The target is a histidine phosphotransferase from Rhodobacterales.

Target sequence: MGTPPSPEMALMADSVNNANARIRFFRVAFGKASGGQGVPLGEVQSILRDMSLSSRIRYEFQSDSAPDRAELRTAFLALLCVEQTLPMGGEIGIRLESTGWAVTGKGPRIRQDEALWAHLSDANATSTELSPGQVQFGLLSGHLRQMGRSADISFTETSAQIAF

Starting minibinder: MSDSDSDSDETDEERIERLKDERLESIAETLQEKFEALKKLMKKNPGHTKELEKLEKKFTKFLDQ

Folding the sequences together gives this model.
């Protein structure tokens, strides 16, 4: 039995667990839709719980059933898009219900970059304006098109939502 | 018409893949930096050997995937 970790070591462990969760998240968000197993609810919840460690954003996932991997990929890309709207932090929830997916960010300040968000609705938009940190907008647009779906986007002063 | 060297333009799809790779590289660099910082803490804190070994094994397993 070792001694308890120092506060410095505990903070570093949280930071490492957060980074590990982000890599697991990006493996889903940037991965291929394969014919492998779906993603268990507990795994999704574990990823988002650990992403909340050492973060100004709290993440939450609610679903009655284990999600299809390709749909979860799309929801995770939508989460990344909503993150862009929360410069002061807040919370992001993903909900899957019989009517579809909703990814909702809430915070004290919502930033909307109209040109960036137009990539989700403009069939003529190109990636030449996207940075690596904004690539989720191009990926999300492409995946929604492949699925035959469109994004329903709404903003208030304190919230941003993508539904599909 | 022309057989000159083409100025190969990156397609939109190719650019998105490149941006995706760049972002993944940045994330991996961040994780590596955190791992190196943890190694320094392990070196400075010999009295916490079991906890430090647990964290080092988690790092090594993760990086070896």
């Amino acid at each position: 039995m070792g001694t308890p970790p120092s506060p410095e070591m505990a903070l570093m462990a949280d930071s490492v667990n957060n980074a590990n969760a982000r890599i697991r998240f990006f493996r889903v968000a940037f991965g291929k839709a394969s014919g492998g197993q779906g993603v268990p609810l507990g795994e999704v919840q574990s990823i988002l719980r650990d992403m909340s460690l050492s973060s100004r954003i709290r993440y939450e996932f609610q679903s009655d059933s284990a999600p299809d991997r390709a749909e979860l990929r799309t929801a995770f890309l939508a989460l990344l898009c909503v993150e862009q709207t929360l410069p002061m932090g807040g919370e992001i929830g993903i909900r899957l219900e019989s009517t579809g997916w909703a990814v909702t960010g809430k915070g004290p300040r919502i930033r909307q970059d109209e040109a960036l968000w137009a990539h989700l609705s403009d069939a003529n938009a190109t990636s030449t304006e996207l940075s690596p940190g904004q690539v989720q907008f191009g990926l999300l647009s492409g995946h929604l098109r492949q699925m035959g779906r469109s994004a329903d986007i709404s903003f208030t002063e304190t919230s941003a939502q993508i539904a599909f | 018409m022309s057989d000159s060297d083409s100025d190969s333009d990156e397609t939109d799809e190719e650019r998105i893949e490149r941006l995706k790779d760049e972002r993944l590289e940045s994330i991996a660099e961040t994780l590596q930096e955190k791992f190196e910082a943890l190694k320094k803490l392990m070196k400075k804190n010999p009295g916490h050997t079991k906890e430090l070994e647990k964290l080092e094994k988690k790092f090594t397993k993760f990086l070896d995937q």

Every structure and binding outcome here comes from prediction, with nothing measured.

## Mutant 1: positions 19, 22 and 48

Changing binder leucine 19 to histidine, glutamate 22 to histidine and histidine 48 to valine gives a mutant that ranks far worse than the start. Originally, Leu19 lies against target Leu130, Ser131, Pro132 and Val135, Glu22 against target Pro132, and His48 against target Thr3 and Pro5. The mutant cannot be placed reliably. A polar ring may suit Leu19's largely nonpolar patch poorly, but any of the changes could be responsible.

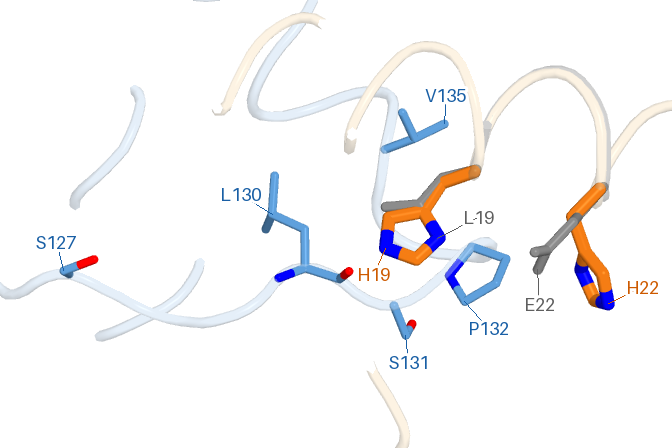
Leucine 19 and glutamate 22 to histidine, with old side chains gray, new ones orange, and target residues including Leu130, Pro132 and Val135 blue. These views use one predicted model apiece and draw its polar contacts as dashes; the discussion ignores those that don't recur across predictions.

## Mutant 2: positions 34 and 58

With lysine 34 to tyrosine and lysine 58 to histidine, the binder scores about level with the start, which remains the working design. Tyr34 covers target Ser15 and Ala19 as the lysine does, but without the hydrogen bond to Ser15. His58 only grazes the target, so neither ring seems to add much.

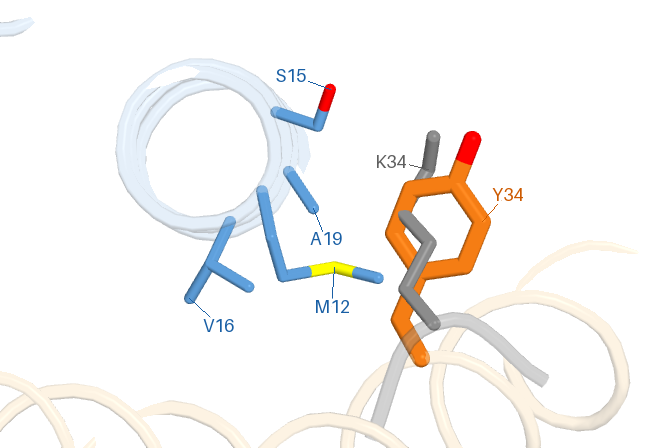
Lysine 34 to tyrosine, beside target Ser15 and Ala19.

## Mutant 3: positions 23, 41 and 55

Arginine 23 to histidine, leucine 41 to lysine and leucine 55 to serine together come out ahead in the prediction, giving a new working design. In a shifted pose, His23 gives up arginine's hydrogen bonds to target Gly133 and Gln136, stays against Phe30, Pro132 and Gly133, and trades Phe26 for Val135. Binder Lys41 keeps target Met12 but loses Glu8. Ser55 hydrogen-bonds to target Asn20, whereas the leucine has no stable partner. The credit cannot be divided among the changes.

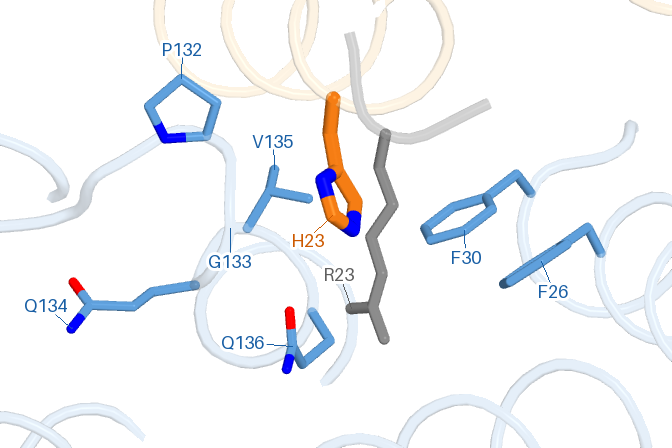
Arginine 23 to histidine, among target Phe26, Phe30 and Pro132 through Gln136.

## Mutant 4: positions 12 and 15

Aspartate 12 to glutamate with arginine 15 to lysine leaves the ranking essentially unchanged, and neither is kept. Binder Glu12 preserves the hydrogen bonds to target Ser127. Lys15 loses arginine's bond to that serine and merely brushes the loop, apparently at little cost.

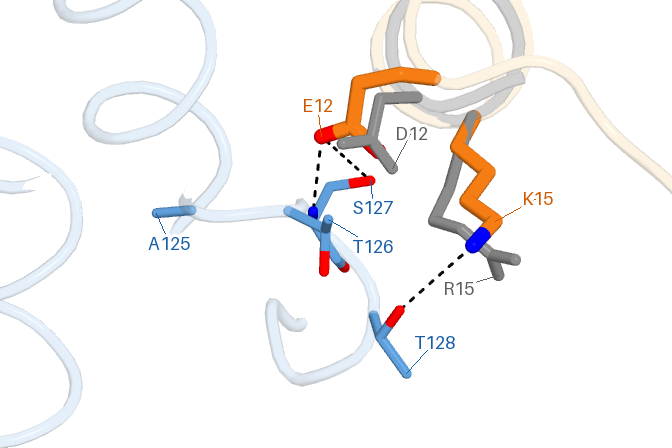
Aspartate 12 to glutamate and arginine 15 to lysine, by target Thr126, Ser127 and Thr128.

## Mutant 5: positions 23, 35 and 48

Histidine 23 to methionine, phenylalanine 35 to arginine and histidine 48 to arginine score far below the working design. Beforehand, His23 sits between target Phe30 and Pro132, Phe35 touches target Ile23, and His48 touches target Ala13. Charged arginines may be unwelcome beside those nonpolar residues, though no dependable pose emerges to show it.

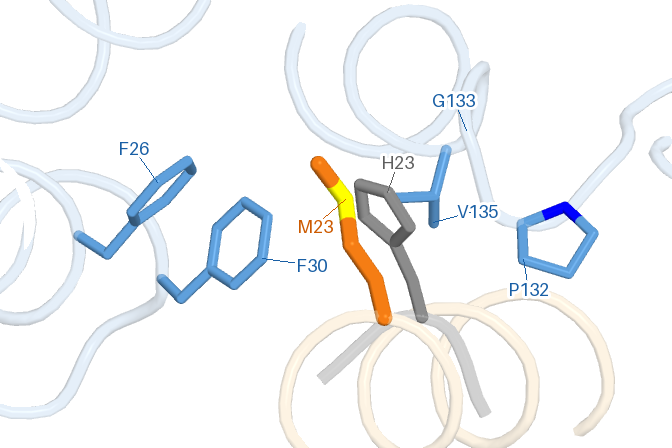
Histidine 23 to methionine, with target Phe26, Phe30, Pro132 and Val135.

## Mutant 6: positions 48 and 62

Histidine 48 to lysine plus phenylalanine 62 to valine ranks worse and is dropped. Lys48 loses histidine's contact with target Ala13 and hardly reaches Ser6. As the binder shifts, position 62 leaves target Phe26, Arg27, Phe30 and Gly31 for Ala19, Asn20 and Ile23. Lost packing at either position could explain the decline.

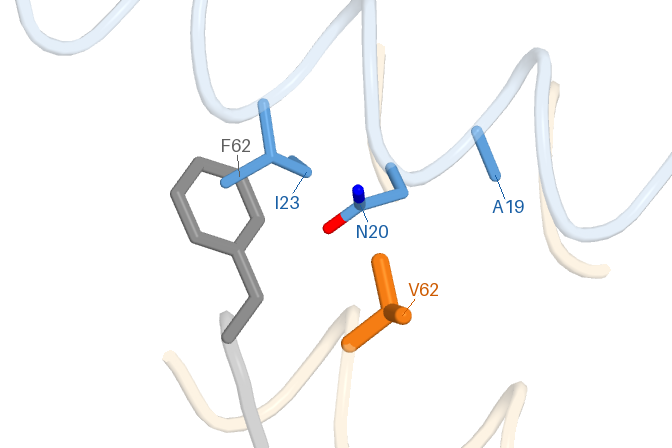
Phenylalanine 62 to valine near target Ala19, Asn20 and Ile23, with the old binder overlaid on the new pose.

## Mutant 7: positions 51 and 62

Glutamate 51 to tyrosine with phenylalanine 62 to valine scores above the working design and replaces it. Glu51 only skims target Asn17 and Asn20, whereas Tyr51, in a shifted pose, rests on target Met9 and Met12 and hydrogen-bonds to the Met9 backbone. Binder Val62 again meets target Ala19 and Asn20. Since mutant 6 shares that valine, the difference probably lies in gaining Tyr51, keeping His48, or both. Aromatic rings generally pack well against methionine.

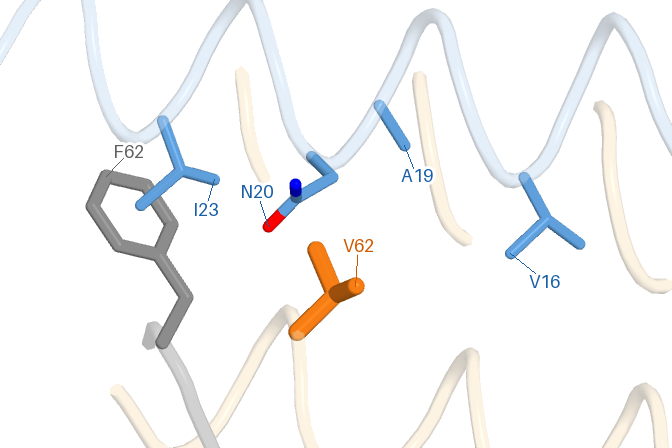
Phenylalanine 62 to valine near target Val16, Ala19, Asn20 and Ile23, with the old binder overlaid on the new pose.

## Mutant 8: positions 19 and 20

Leucine 19 to tyrosine and lysine 20 to leucine put the binder far behind in the prediction, with no trustworthy placement. Tyrosine may be too bulky for leucine's spot by target Pro132 and Val135. Leucine at 20, meanwhile, has no side-chain donor to replace lysine's hydrogen bond to the target Phe30 backbone.

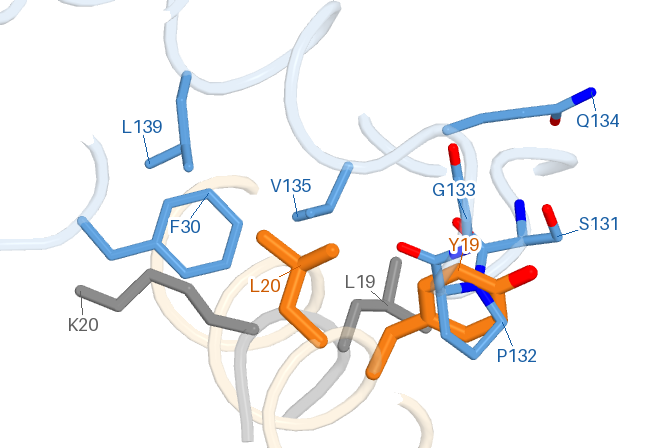
Leucine 19 to tyrosine and lysine 20 to leucine, overlaid on the earlier pose by target Phe30, Pro132, Val135 and Leu139.

## Mutant 9: positions 2, 35 and 55

Serine 2 to asparagine, phenylalanine 35 to leucine and serine 55 to leucine rank far worse. Position 2 has no lasting target contact either way. Leu35 loses phenylalanine's hold on target Met12 and Val16, and position 55 moves from Met12 to Val16 as the pose changes. Poorer coverage of that methionine may matter, although binder Lys41 now reaches it.

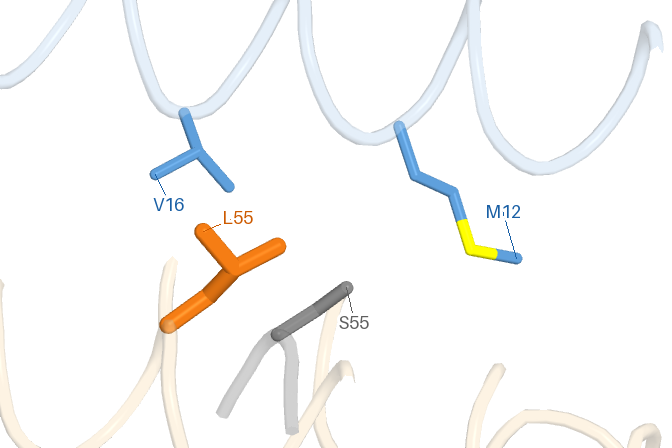
Serine 55 to leucine, beside target Met12 and Val16.

## Mutant 10: positions 38, 48 and 55

The combination of leucine 38 to methionine, histidine 48 to tyrosine and serine 55 to leucine scores far below the working design. Met38 keeps target Met12 but swaps Leu11 for Val16. Tyr48 retains target Met9 and the hydrogen bond to Ser6 while losing Glu8. Binder positions 35 and 55 again leave target Met12, suggesting that the new side chains disturb the packing around it.

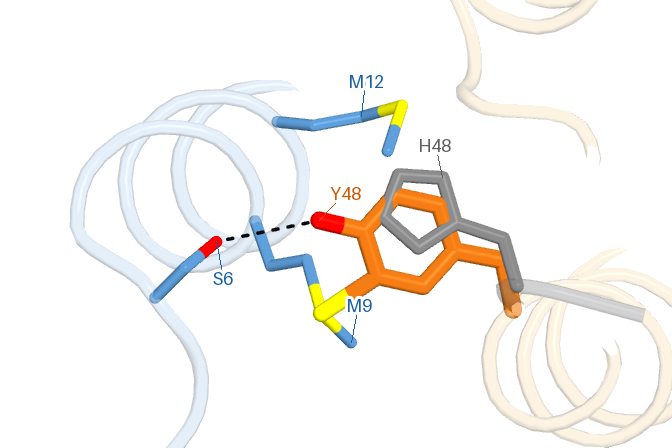
Histidine 48 to tyrosine by target Ser6, Met9 and Met12, with the old binder superposed on the new pose.

## Mutant 11: positions 27, 42 and 48

Isoleucine 27 to valine, methionine 42 to histidine and histidine 48 to tyrosine come out behind. Val27 still touches target Phe26. Met42 spans target Glu8, Met9 and Met12, but His42 here reaches only Met12, and binder Tyr48 also trades Glu8 for Met12. A looser fit at the start of this target helix is one possible cause.

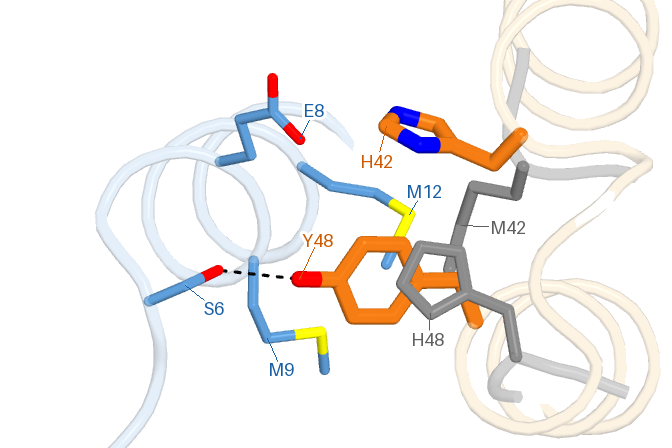
Histidine 48 to tyrosine and methionine 42 to histidine by target Glu8, Met9 and Met12, with the old binder superposed on the new pose.

## Mutant 12: positions 31 and 42

After leucine 31 to valine and methionine 42 to asparagine, the binder ranks far worse. Val31 keeps target Ala19 but falls short of Ile23, and binder Asn42 keeps target Met12 but loses Glu8 and Met9. Both changes remove nonpolar surface, which plausibly leaves the target helix less well covered.

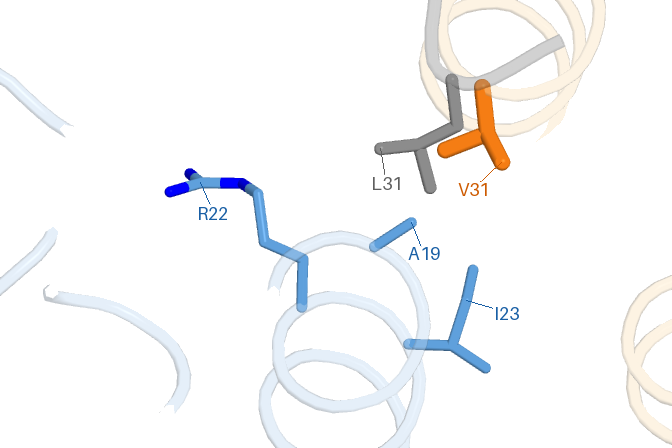
Leucine 31 to valine, facing target Ala19, Arg22 and Ile23.

## Mutant 13: positions 22, 48 and 55

Glutamate 22 to isoleucine, histidine 48 to tyrosine and serine 55 to leucine score below the working design. Ile22 touches target Pro132 just as glutamate does. The rest echoes mutant 10: Tyr48 loses target Glu8, Leu55 moves to target Val16, and Phe35 leaves target Met12. That repetition casts suspicion on the shared changes.

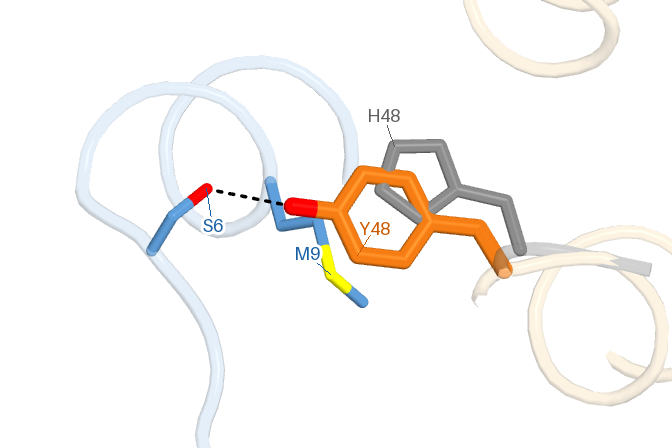
Histidine 48 to tyrosine by target Ser6 and Met9, with the old binder overlaid on the new pose.

## Mutant 14: positions 55 and 64

Serine 55 to leucine paired with aspartate 64 to asparagine comes out far behind. Leu55 exchanges target Met12 for Ala13, while binder His23 loses target Phe26 and binder Ile16 loses target Val135. Position 64 goes from no stable contact to grazing target Arg27, so the leucine is the likelier cause, perhaps because its bulk alters how the helices sit.

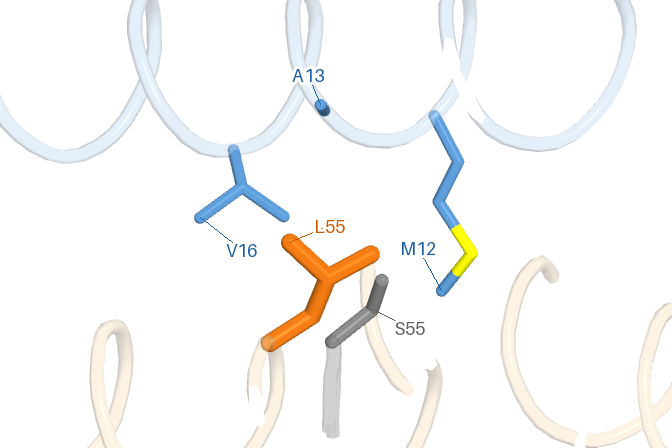
Serine 55 to leucine, with target Met12, Ala13 and Val16.

## Mutant 15: positions 31 and 62

A mutant carrying leucine 31 to tyrosine and valine 62 to isoleucine ranks worse. Tyr31 keeps target Ala19 but swaps Ile23 for Arg22, and binder Ile62 moves from target Ala19 and Asn20 to Ile23 and Arg27. The larger side chains may drive the accompanying shift, which takes binder His23 and Leu24 off target Phe26.

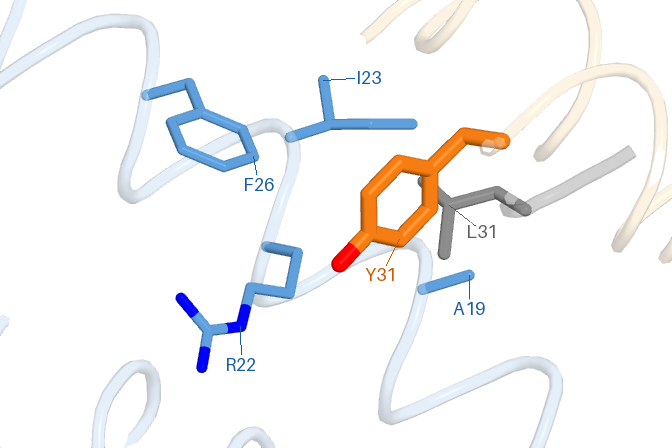
Leucine 31 to tyrosine, among target Ala19, Arg22, Ile23 and Phe26.

## Mutant 16: positions 21 and 42

Aspartate 21 to alanine with methionine 42 to histidine scores above the working design, and both are kept. Position 21 makes no consistent target contact either way. His42 holds target Glu8 and Met12 but loses Met9, while binder His48 gains target Met12 and His23 regains target Val135. These contacts do not clearly explain the gain. Alanine favors a helix more than aspartate does and may steady the binder, but neither change is tested alone.

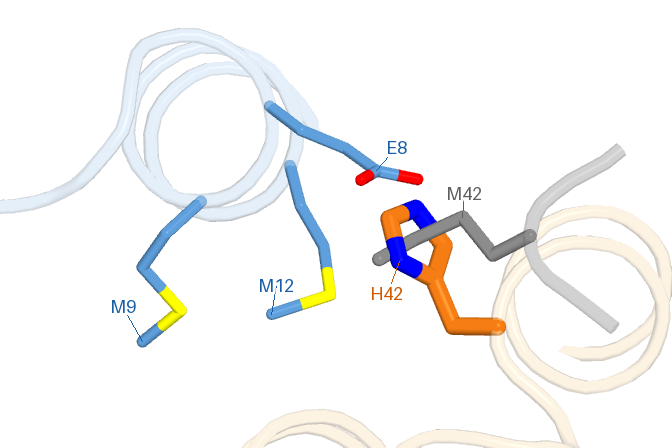
Methionine 42 to histidine, beside target Glu8, Met9 and Met12.

## The best design and what the target wants

Mutant 16, which inherits the changes from mutants 3 and 7, is the best overall. It ranks far better than the start, and its interface is confidently predicted.

Final sequence: MSDSDSDSDETDEERIERLKAEHLESIAETLQEKFEALKKKHKKNPGHTKYLEKSEKKFTKVLDQ

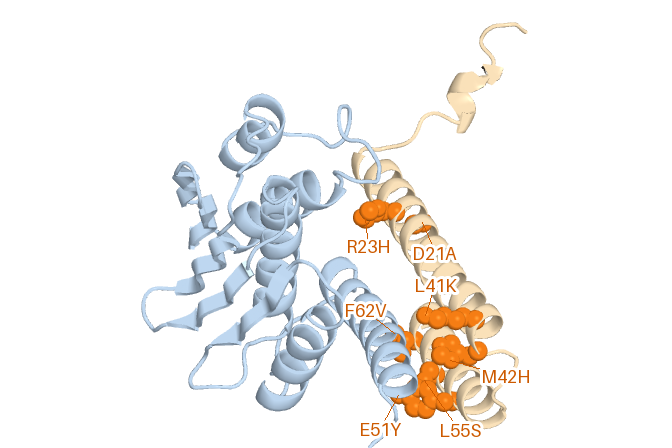
The final complex, with the target pale blue, the binder pale orange and side chains that differ from the start as orange spheres.

Along the target stretch from Thr126 to Val135, the predictions favor hydrogen-bonding side chains at binder positions 12 and 15, where conservative changes are tolerated, and leucine at 19. Binder Lys20 bonds to the target Phe30 backbone, His23 fits between target Phe30 and Pro132, and nonpolar Leu24 and Ile27 cover target Phe30 and Phe26.

Along the target helix from Glu8 to Arg27, they favor surrounding Met12 with leucines and rings: binder Leu38, His42, His48, Tyr51 and Leu52. Binder Leu31, Phe35, Phe59, Val62 and Leu63 continue the nonpolar packing across target Val16, Ala19 and Ile23, with a small serine at binder position 55 and a helix-friendly alanine off the interface at 21.

The predictions disfavor restoring leucine at 55, replacing His48 or Phe35, putting a ring at 19, and resizing Leu31. Each of these comes bundled with other changes, so the repeated patterns at 48 and 55 are the firmest guides to what to avoid.